Target, an alpha/beta hydrolase family protein from Corynebacterium: MPSLLGLVPRLLPRPRATSDGDRVVVLLHGTGSEPGVFHKLARALRAHDIRPLALAYGRRGTEDLDRSVEDIERQLLQIEAPTFDIVGHSLGGLLALRLAHRPALRGRIGTIVGLGAAWRGVPDHGSHRLTKKVLGESFVQVKTAEPFPAEVPEGVTIVSIVSDADKVVPSWSSRLGHVIELTGVSHSRLLHEVPVVLASLGVRARP

Starting minibinder, 73 residues: GEPYAAVYIEGDYLVIYSRDSDGNVSILEINLNDDDDDDFFEFLLRNDDDDDYDDLNDKVFIELIEVLDQVPD

Backbone model:
Amino acid sequence: MPSLLGLVPRLLPRPRATSDGDRVVVLLHGTGSEPGVFHKLARALRAHDIRPLALAYGRRGTEDLDRSVEDIERQLLQIEAPTFDIVGHSLGGLLALRLAHRPALRGRIGTIVGLGAAWRGVPDHGSHRLTKKVLGESFVQVKTAEPFPAEVPEGVTIVSIVSDADKVVPSWSSRLGHVIELTGVSHSRLLHEVPVVLASLGVRARP
Amino acid sequence: GEPYAAVYIEGDYLVIYSRDSDGNVSILEINLNDDDDDDFFEFLLRNDDDDDYDDLNDKVFIELIEVLDQVPD
């Protein structure tokens, strides 16, 4: 049964993915979100001749996580470039990490940049029934009494961009690999920290 | 004015109220016990270059989590 957030229509256009370059960066949104949240980052990537591929999945990221991983995997396997990077916001970061452990994607993922990524889950409080109804099965599944195991996959670089002002994903969950700490940036505003994301992807600023 | 959001439960309803910096108000009421899907989330139109929408989105999402975390099964 779809969650209430999963039924809300997408309200932002998916960012244009065309670019003159061959490099691909995949963009994965979080719970109750949509590809259009990446509009600023996608514009910046295109300006650097990088193809931004902002994927839709799981009815705005609310569906079962295993099904969402399978859906995203099918989309990633269509990428012609031999390797690509991933930027994941919140739940999207957790999904990127899970995708990096999939045998079919071995050797395909270079860098994963997490923006307030829920690598290790979120605290398990309150009503699972109402959480499922409103936020979706995905949010029930990220609720955990103990942090999920999370390790940097062999051959993959992980960069965690975190902020002391993130009130959605706790710091014990959002830190994996190389950690970059920001001050005063809210959970959603992490999506707009374009310079630090580009730097984490090895992209030099242009004048 | 200053953007504002509130999420709360009133009776059988989850209520989501928001007001942007231009004074535009969105109110969504969701029946927690009804199987019918009769509401839509207009204020989820939240991604442009305006910091108001980023702040409102965070506020609503955090308050949703907090309200849902306080309700036992």

In the starting model, the binder's second helix covered a hydrophobic patch formed by target Leu130, Val134, Leu135, Phe139 and Val168, and made polar contacts with target Ser186, Ser188, Arg189 and His192. Its first helix lay against the target's N-terminal segment, and its tail ran past target Ser127. All structures and binding effects described here were computed, not measured. Each mutant was made from, and compared with, the best design so far, termed the template.

The first mutant combined aspartate 37 to proline with asparagine 47 to arginine and ranked higher. Asp37 had rested on target Leu7 and Asn47 had grazed target Leu12, whereas neither replacement made a persistent contact. The binder shifted, bringing its Asp49 into a hydrogen bond with target His39, so the benefit may have been indirect. Both substitutions were carried forward.

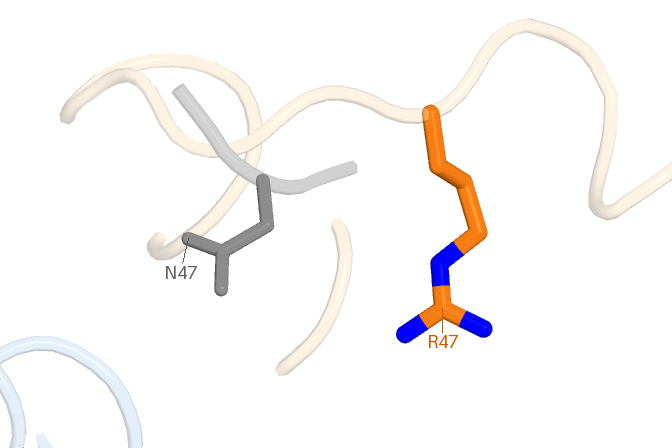
Asparagine 47 to arginine, with the old binder laid onto the new pose, the old side chain gray and the new orange; target residues, blue in close-ups, were too distant to draw. These views use one predicted model apiece and draw its polar contacts as dashes; the text goes by what most predictions agree on, which may be fewer bonds.

With aspartate 58 to asparagine and leucine 68 to lysine, predicted affinity fell sharply. Asp58 had hydrogen-bonded to target Ser186, Ser188 and the backbone of His187 and Ser188, while Leu68 had contacted target Leu130, Val134 and Leu135. The mutant could not be placed reliably; neutralizing an acceptor or charging a hydrophobic contact could each have been responsible.

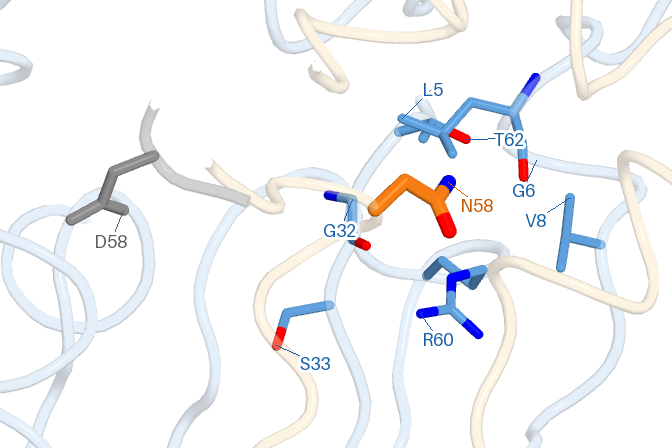
Aspartate 58 to asparagine, with the mutant laid onto the template's pose and target Leu5, Gly32, Ser33 and Arg60 among the residues drawn.

Phenylalanine 41 to tyrosine, paired with aspartate 51 to tyrosine, ranked lower. Phe41 had brushed target Leu7, and Asp51 had lain against target Arg189. The new pose was uncertain, so contacts could not explain the decline.

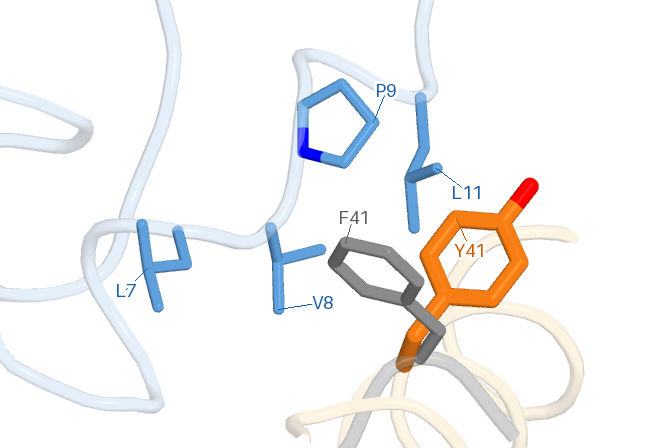
Phenylalanine 41 to tyrosine, with target Leu7, Val8, Pro9 and Leu11.

Phenylalanine 41 to tryptophan alone was predicted to bind more tightly and became the template. The pose changed, and this first-helix position exchanged its marginal contact with target Leu7 for packing against target Gly32 and Leu135. The larger indole plausibly tied the helix to the hydrophobic patch, outweighing the loss of binder hydrogen bonds to target Lys133 and His39.

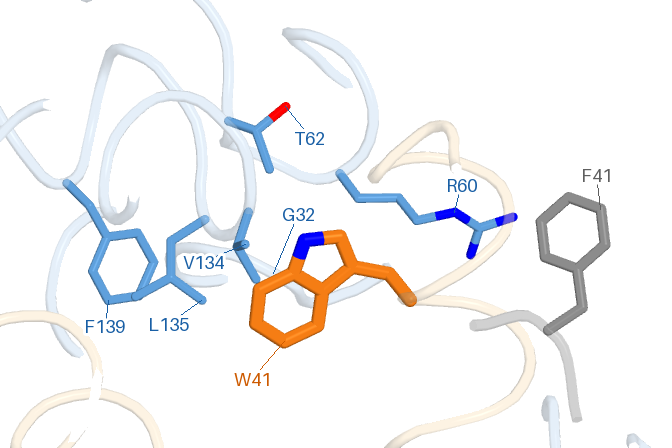
Phenylalanine 41 to tryptophan, with the old binder laid onto the new pose near target Gly32, Arg60, Leu135 and Phe139.

The calculation strongly disfavored tryptophan 41 to histidine. Packing against target Gly32 and Leu135 disappeared with nothing lasting in its place, and binder Asp55 lost its hydrogen bond to target Ser186 as the pose moved. The smaller, more polar ring probably could not fill the space the indole had occupied.

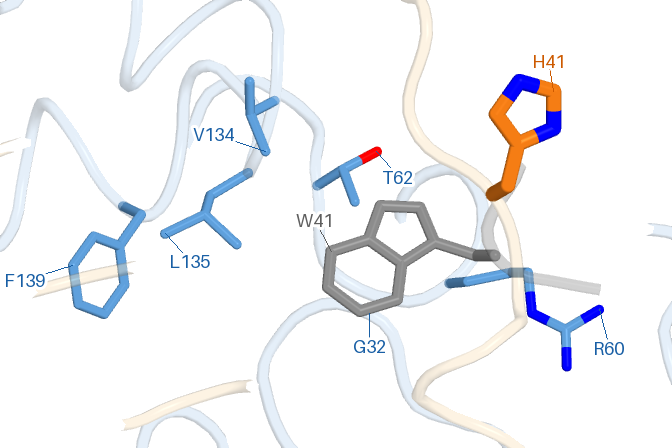
Tryptophan 41 to histidine, with target Gly32, Arg60, Leu135 and Phe139.

A mutant carrying isoleucine 62 to serine and aspartate 73 to glutamine ranked far lower. Ile62, in the second helix, had covered target Lys167 and Val168, and the terminal Asp73 had hydrogen-bonded to the backbone of target His128 and Arg129. No dependable pose emerged, and the loss of nonpolar surface could not be separated from the loss of charge.

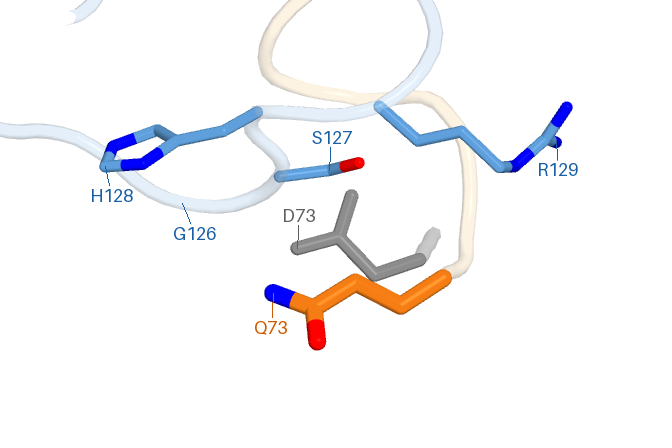
Aspartate 73 to glutamine, with target Gly126, Ser127, His128 and Arg129.

After aspartate 34 to lysine and aspartate 54 to alanine, predicted affinity rose, and both were kept. Loop position 34, previously without a stable contact, now grazed target Lys133. Position 54, in the second helix, gave up a hydrogen bond to target His192 and most of its contact with target Ser188 and Arg189. The gain more likely came from the accompanying shift, which set binder Pro37 against target Leu135 and Gly136 and let binder Asp38 form a salt bridge with target Arg60.

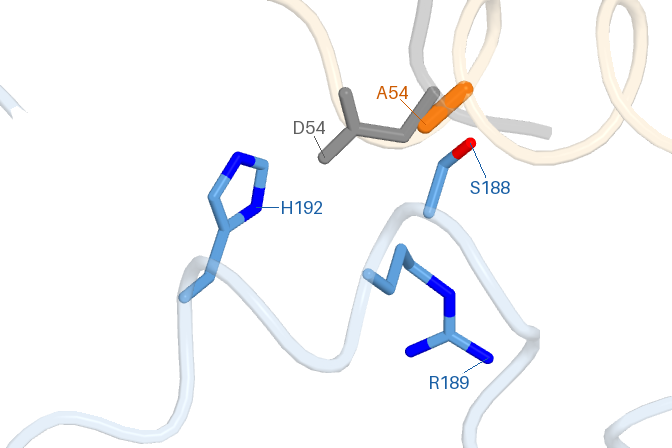
Aspartate 54 to alanine, with target Ser188, Arg189 and His192.

Arginine 46 to histidine with leucine 68 to serine was predicted to bind much more weakly. Neither residue at position 46 engaged the target steadily. Ser68 touched target Leu130 and Thr131 but lacked leucine's contact with target Leu135 and its main-chain hydrogen bond to target Ser127. The binder also moved, withdrawing Pro37 from the patch. Loss of the leucine was the likelier cause, although it was not tested alone.

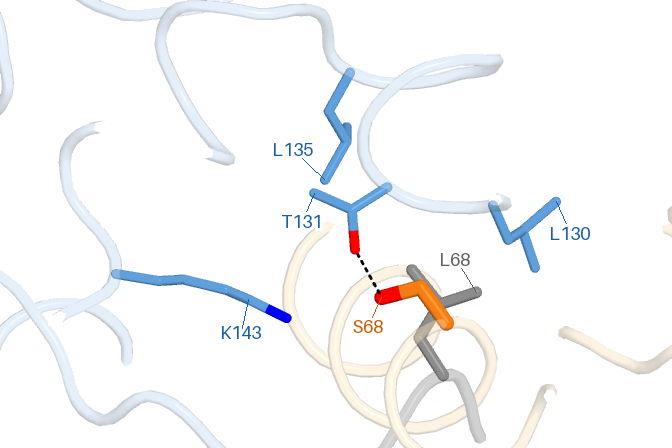
Leucine 68 to serine, with target Leu130, Thr131, Leu135 and Lys143.

Lysine 34 to leucine together with proline 37 to aspartate ranked far lower. Leu34 made a backbone hydrogen bond with target Lys133, but position 37 left target Leu135 and Gly136 and only skimmed target Met1. The binder drifted toward the target's N-terminal segment, and its Asp38 lost salt bridges to target Arg59 and Arg60. This suggested, without isolating the effect, that proline suited the nonpolar surface better than a carboxylate.

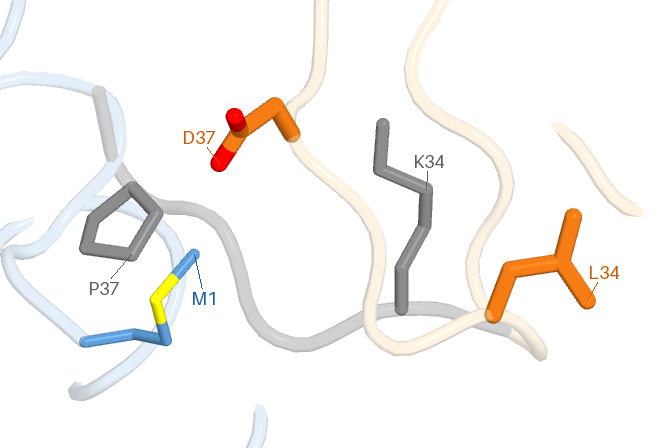
Proline 37 to aspartate and lysine 34 to leucine, with the old binder laid onto the new pose and target Met1 drawn.

Isoleucine 30 to phenylalanine left predicted affinity essentially unchanged, and the template was retained. This third-strand position went from slight contact with target Val134 to fuller packing against both it and target Lys133. Elsewhere, binder Asp55 and Asp69 lost their respective salt bridges to target Arg189 and Lys143, which may have offset the added packing.

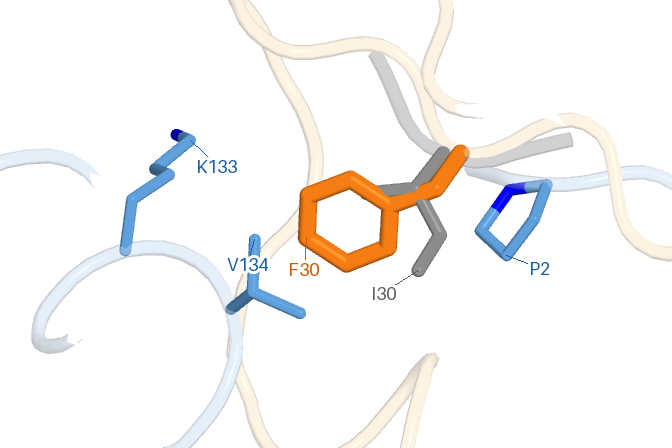
Isoleucine 30 to phenylalanine, with the old binder laid onto the new pose near target Pro2, Lys133 and Val134.

Aspartate 58 to threonine, made singly, was strongly disfavored. Thr58 still hydrogen-bonded to target Ser188, but no longer to target Ser186 or the His187 backbone, and binder Pro37 and Asp38 also lost contacts. A neutral hydroxyl apparently could not replace a carboxylate that engaged serine hydroxyls and backbone amides together.

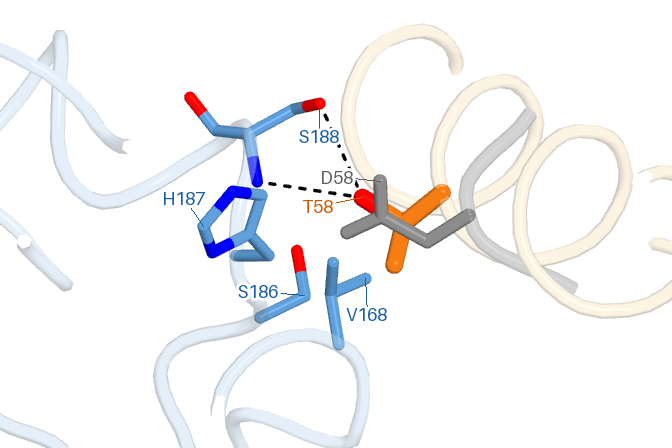
Aspartate 58 to threonine, with target Val168, Ser186, His187 and Ser188.

For aspartate 35 to tyrosine with aspartate 58 to leucine, predicted affinity fell steeply. Asp35, in a loop, had leaned on target Lys133, and Asp58 had held the polar network at target Ser186 to Ser188. The mutant's placement was unresolved. A leucine side chain cannot form hydrogen bonds, which pointed to position 58, though the tyrosine may have contributed.

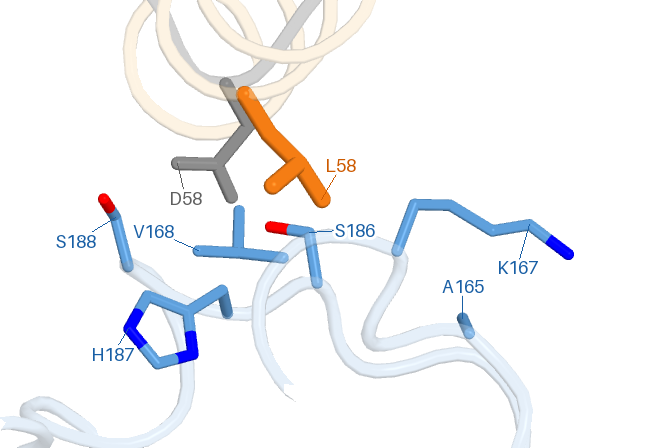
Aspartate 58 to leucine, with the mutant laid onto the template's pose near target Val168, Ser186, His187 and Ser188.

Aspartate 39 to alanine with aspartate 51 to leucine was favored by the calculation and became the template. Position 39 made no sustained contact before or after. Asp51 had contacted target Arg189 and hydrogen-bonded to target His192, whereas Leu51 only just reached the arginine. The contacts did not explain the gain, although both new residues generally suit helices better than aspartate.

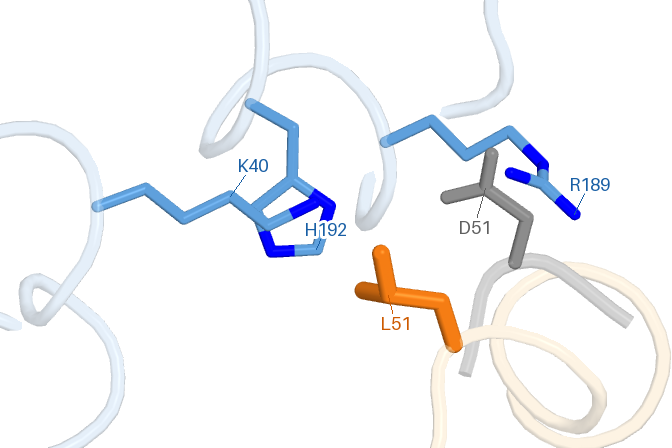
Aspartate 51 to leucine, with target Lys40, Arg189 and His192.

Phenylalanine 61 to leucine ranked about level with the template and was not adopted. The ring, in the second helix, had spanned target Leu135, Phe139 and Val168, of which leucine reached only Val168. A smaller hydrophobic residue seemed sufficient, perhaps because neighboring binder side chains still covered the patch.

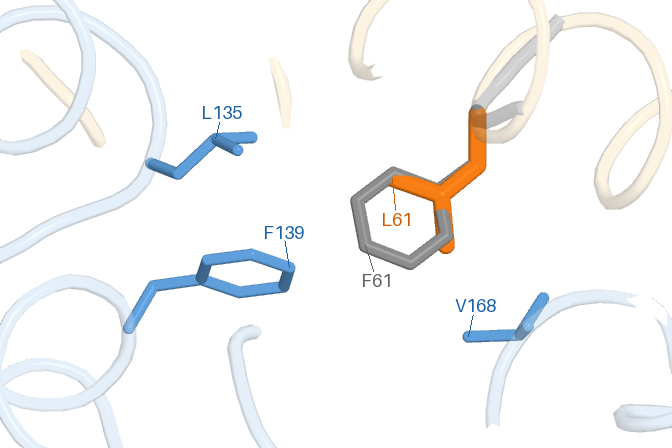
Phenylalanine 61 to leucine, with target Leu135, Phe139 and Val168.

The mutant combining tryptophan 41 to phenylalanine and leucine 68 to isoleucine was predicted to bind far more weakly. Trp41 had nestled against target Thr31, Gly32 and Leu135 and hydrogen-bonded to the Leu135 backbone. Phe41, lacking the indole NH, lay instead on target Pro9 and Leu11 in an altered pose. Ile68 preserved leucine's contacts and added target Thr131 and Val134. This implicated position 41, consistent with the earlier single substitutions, without excluding a cost from isoleucine.

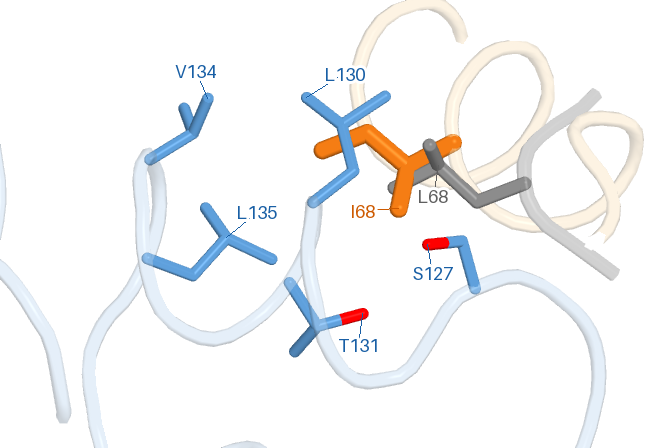
Leucine 68 to isoleucine, with target Ser127, Leu130, Thr131, Val134 and Leu135.

The best design overall carried Lys34, Pro37, Ala39, Trp41, Arg47, Leu51 and Ala54. It ranked far higher than the starting binder, and its interface was modelled with confidence.

Final sequence: GEPYAAVYIEGDYLVIYSRDSDGNVSILEINLNKDDPDAFWEFLLRRDDDLDYADLNDKVFIELIEVLDQVPD

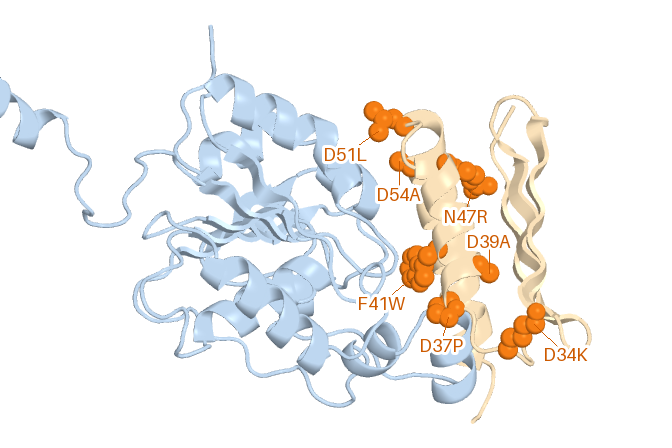
The final complex, with the target pale blue, the binder pale orange and side chains that differ from the start as orange spheres.

Taken together, the predictions favored a binder anchored by aspartate at position 58, facing target Ser186 to Ser188, and tryptophan at position 41, offering a large ring and a hydrogen-bond donor between target Gly32 and Leu135. Single substitutions supported both. Paired substitutions suggested, less firmly, proline at 37 against target Leu135 and Gly136, leucine at 68 against target Leu130 and Leu135, and retention of nonpolar Ile62 and acidic Asp73. Binder positions 30 and 61 accepted either aliphatic or aromatic side chains. Acidic binder residues 35, 38, 42, 55 and 69 paired with target lysines and arginines in the final model, whereas the aspartates at 34, 37, 39, 51 and 54 were dispensable. The predictions disfavored smaller rings at 41, uncharged residues at 58, and mutants that placed polar side chains at 62 or 68.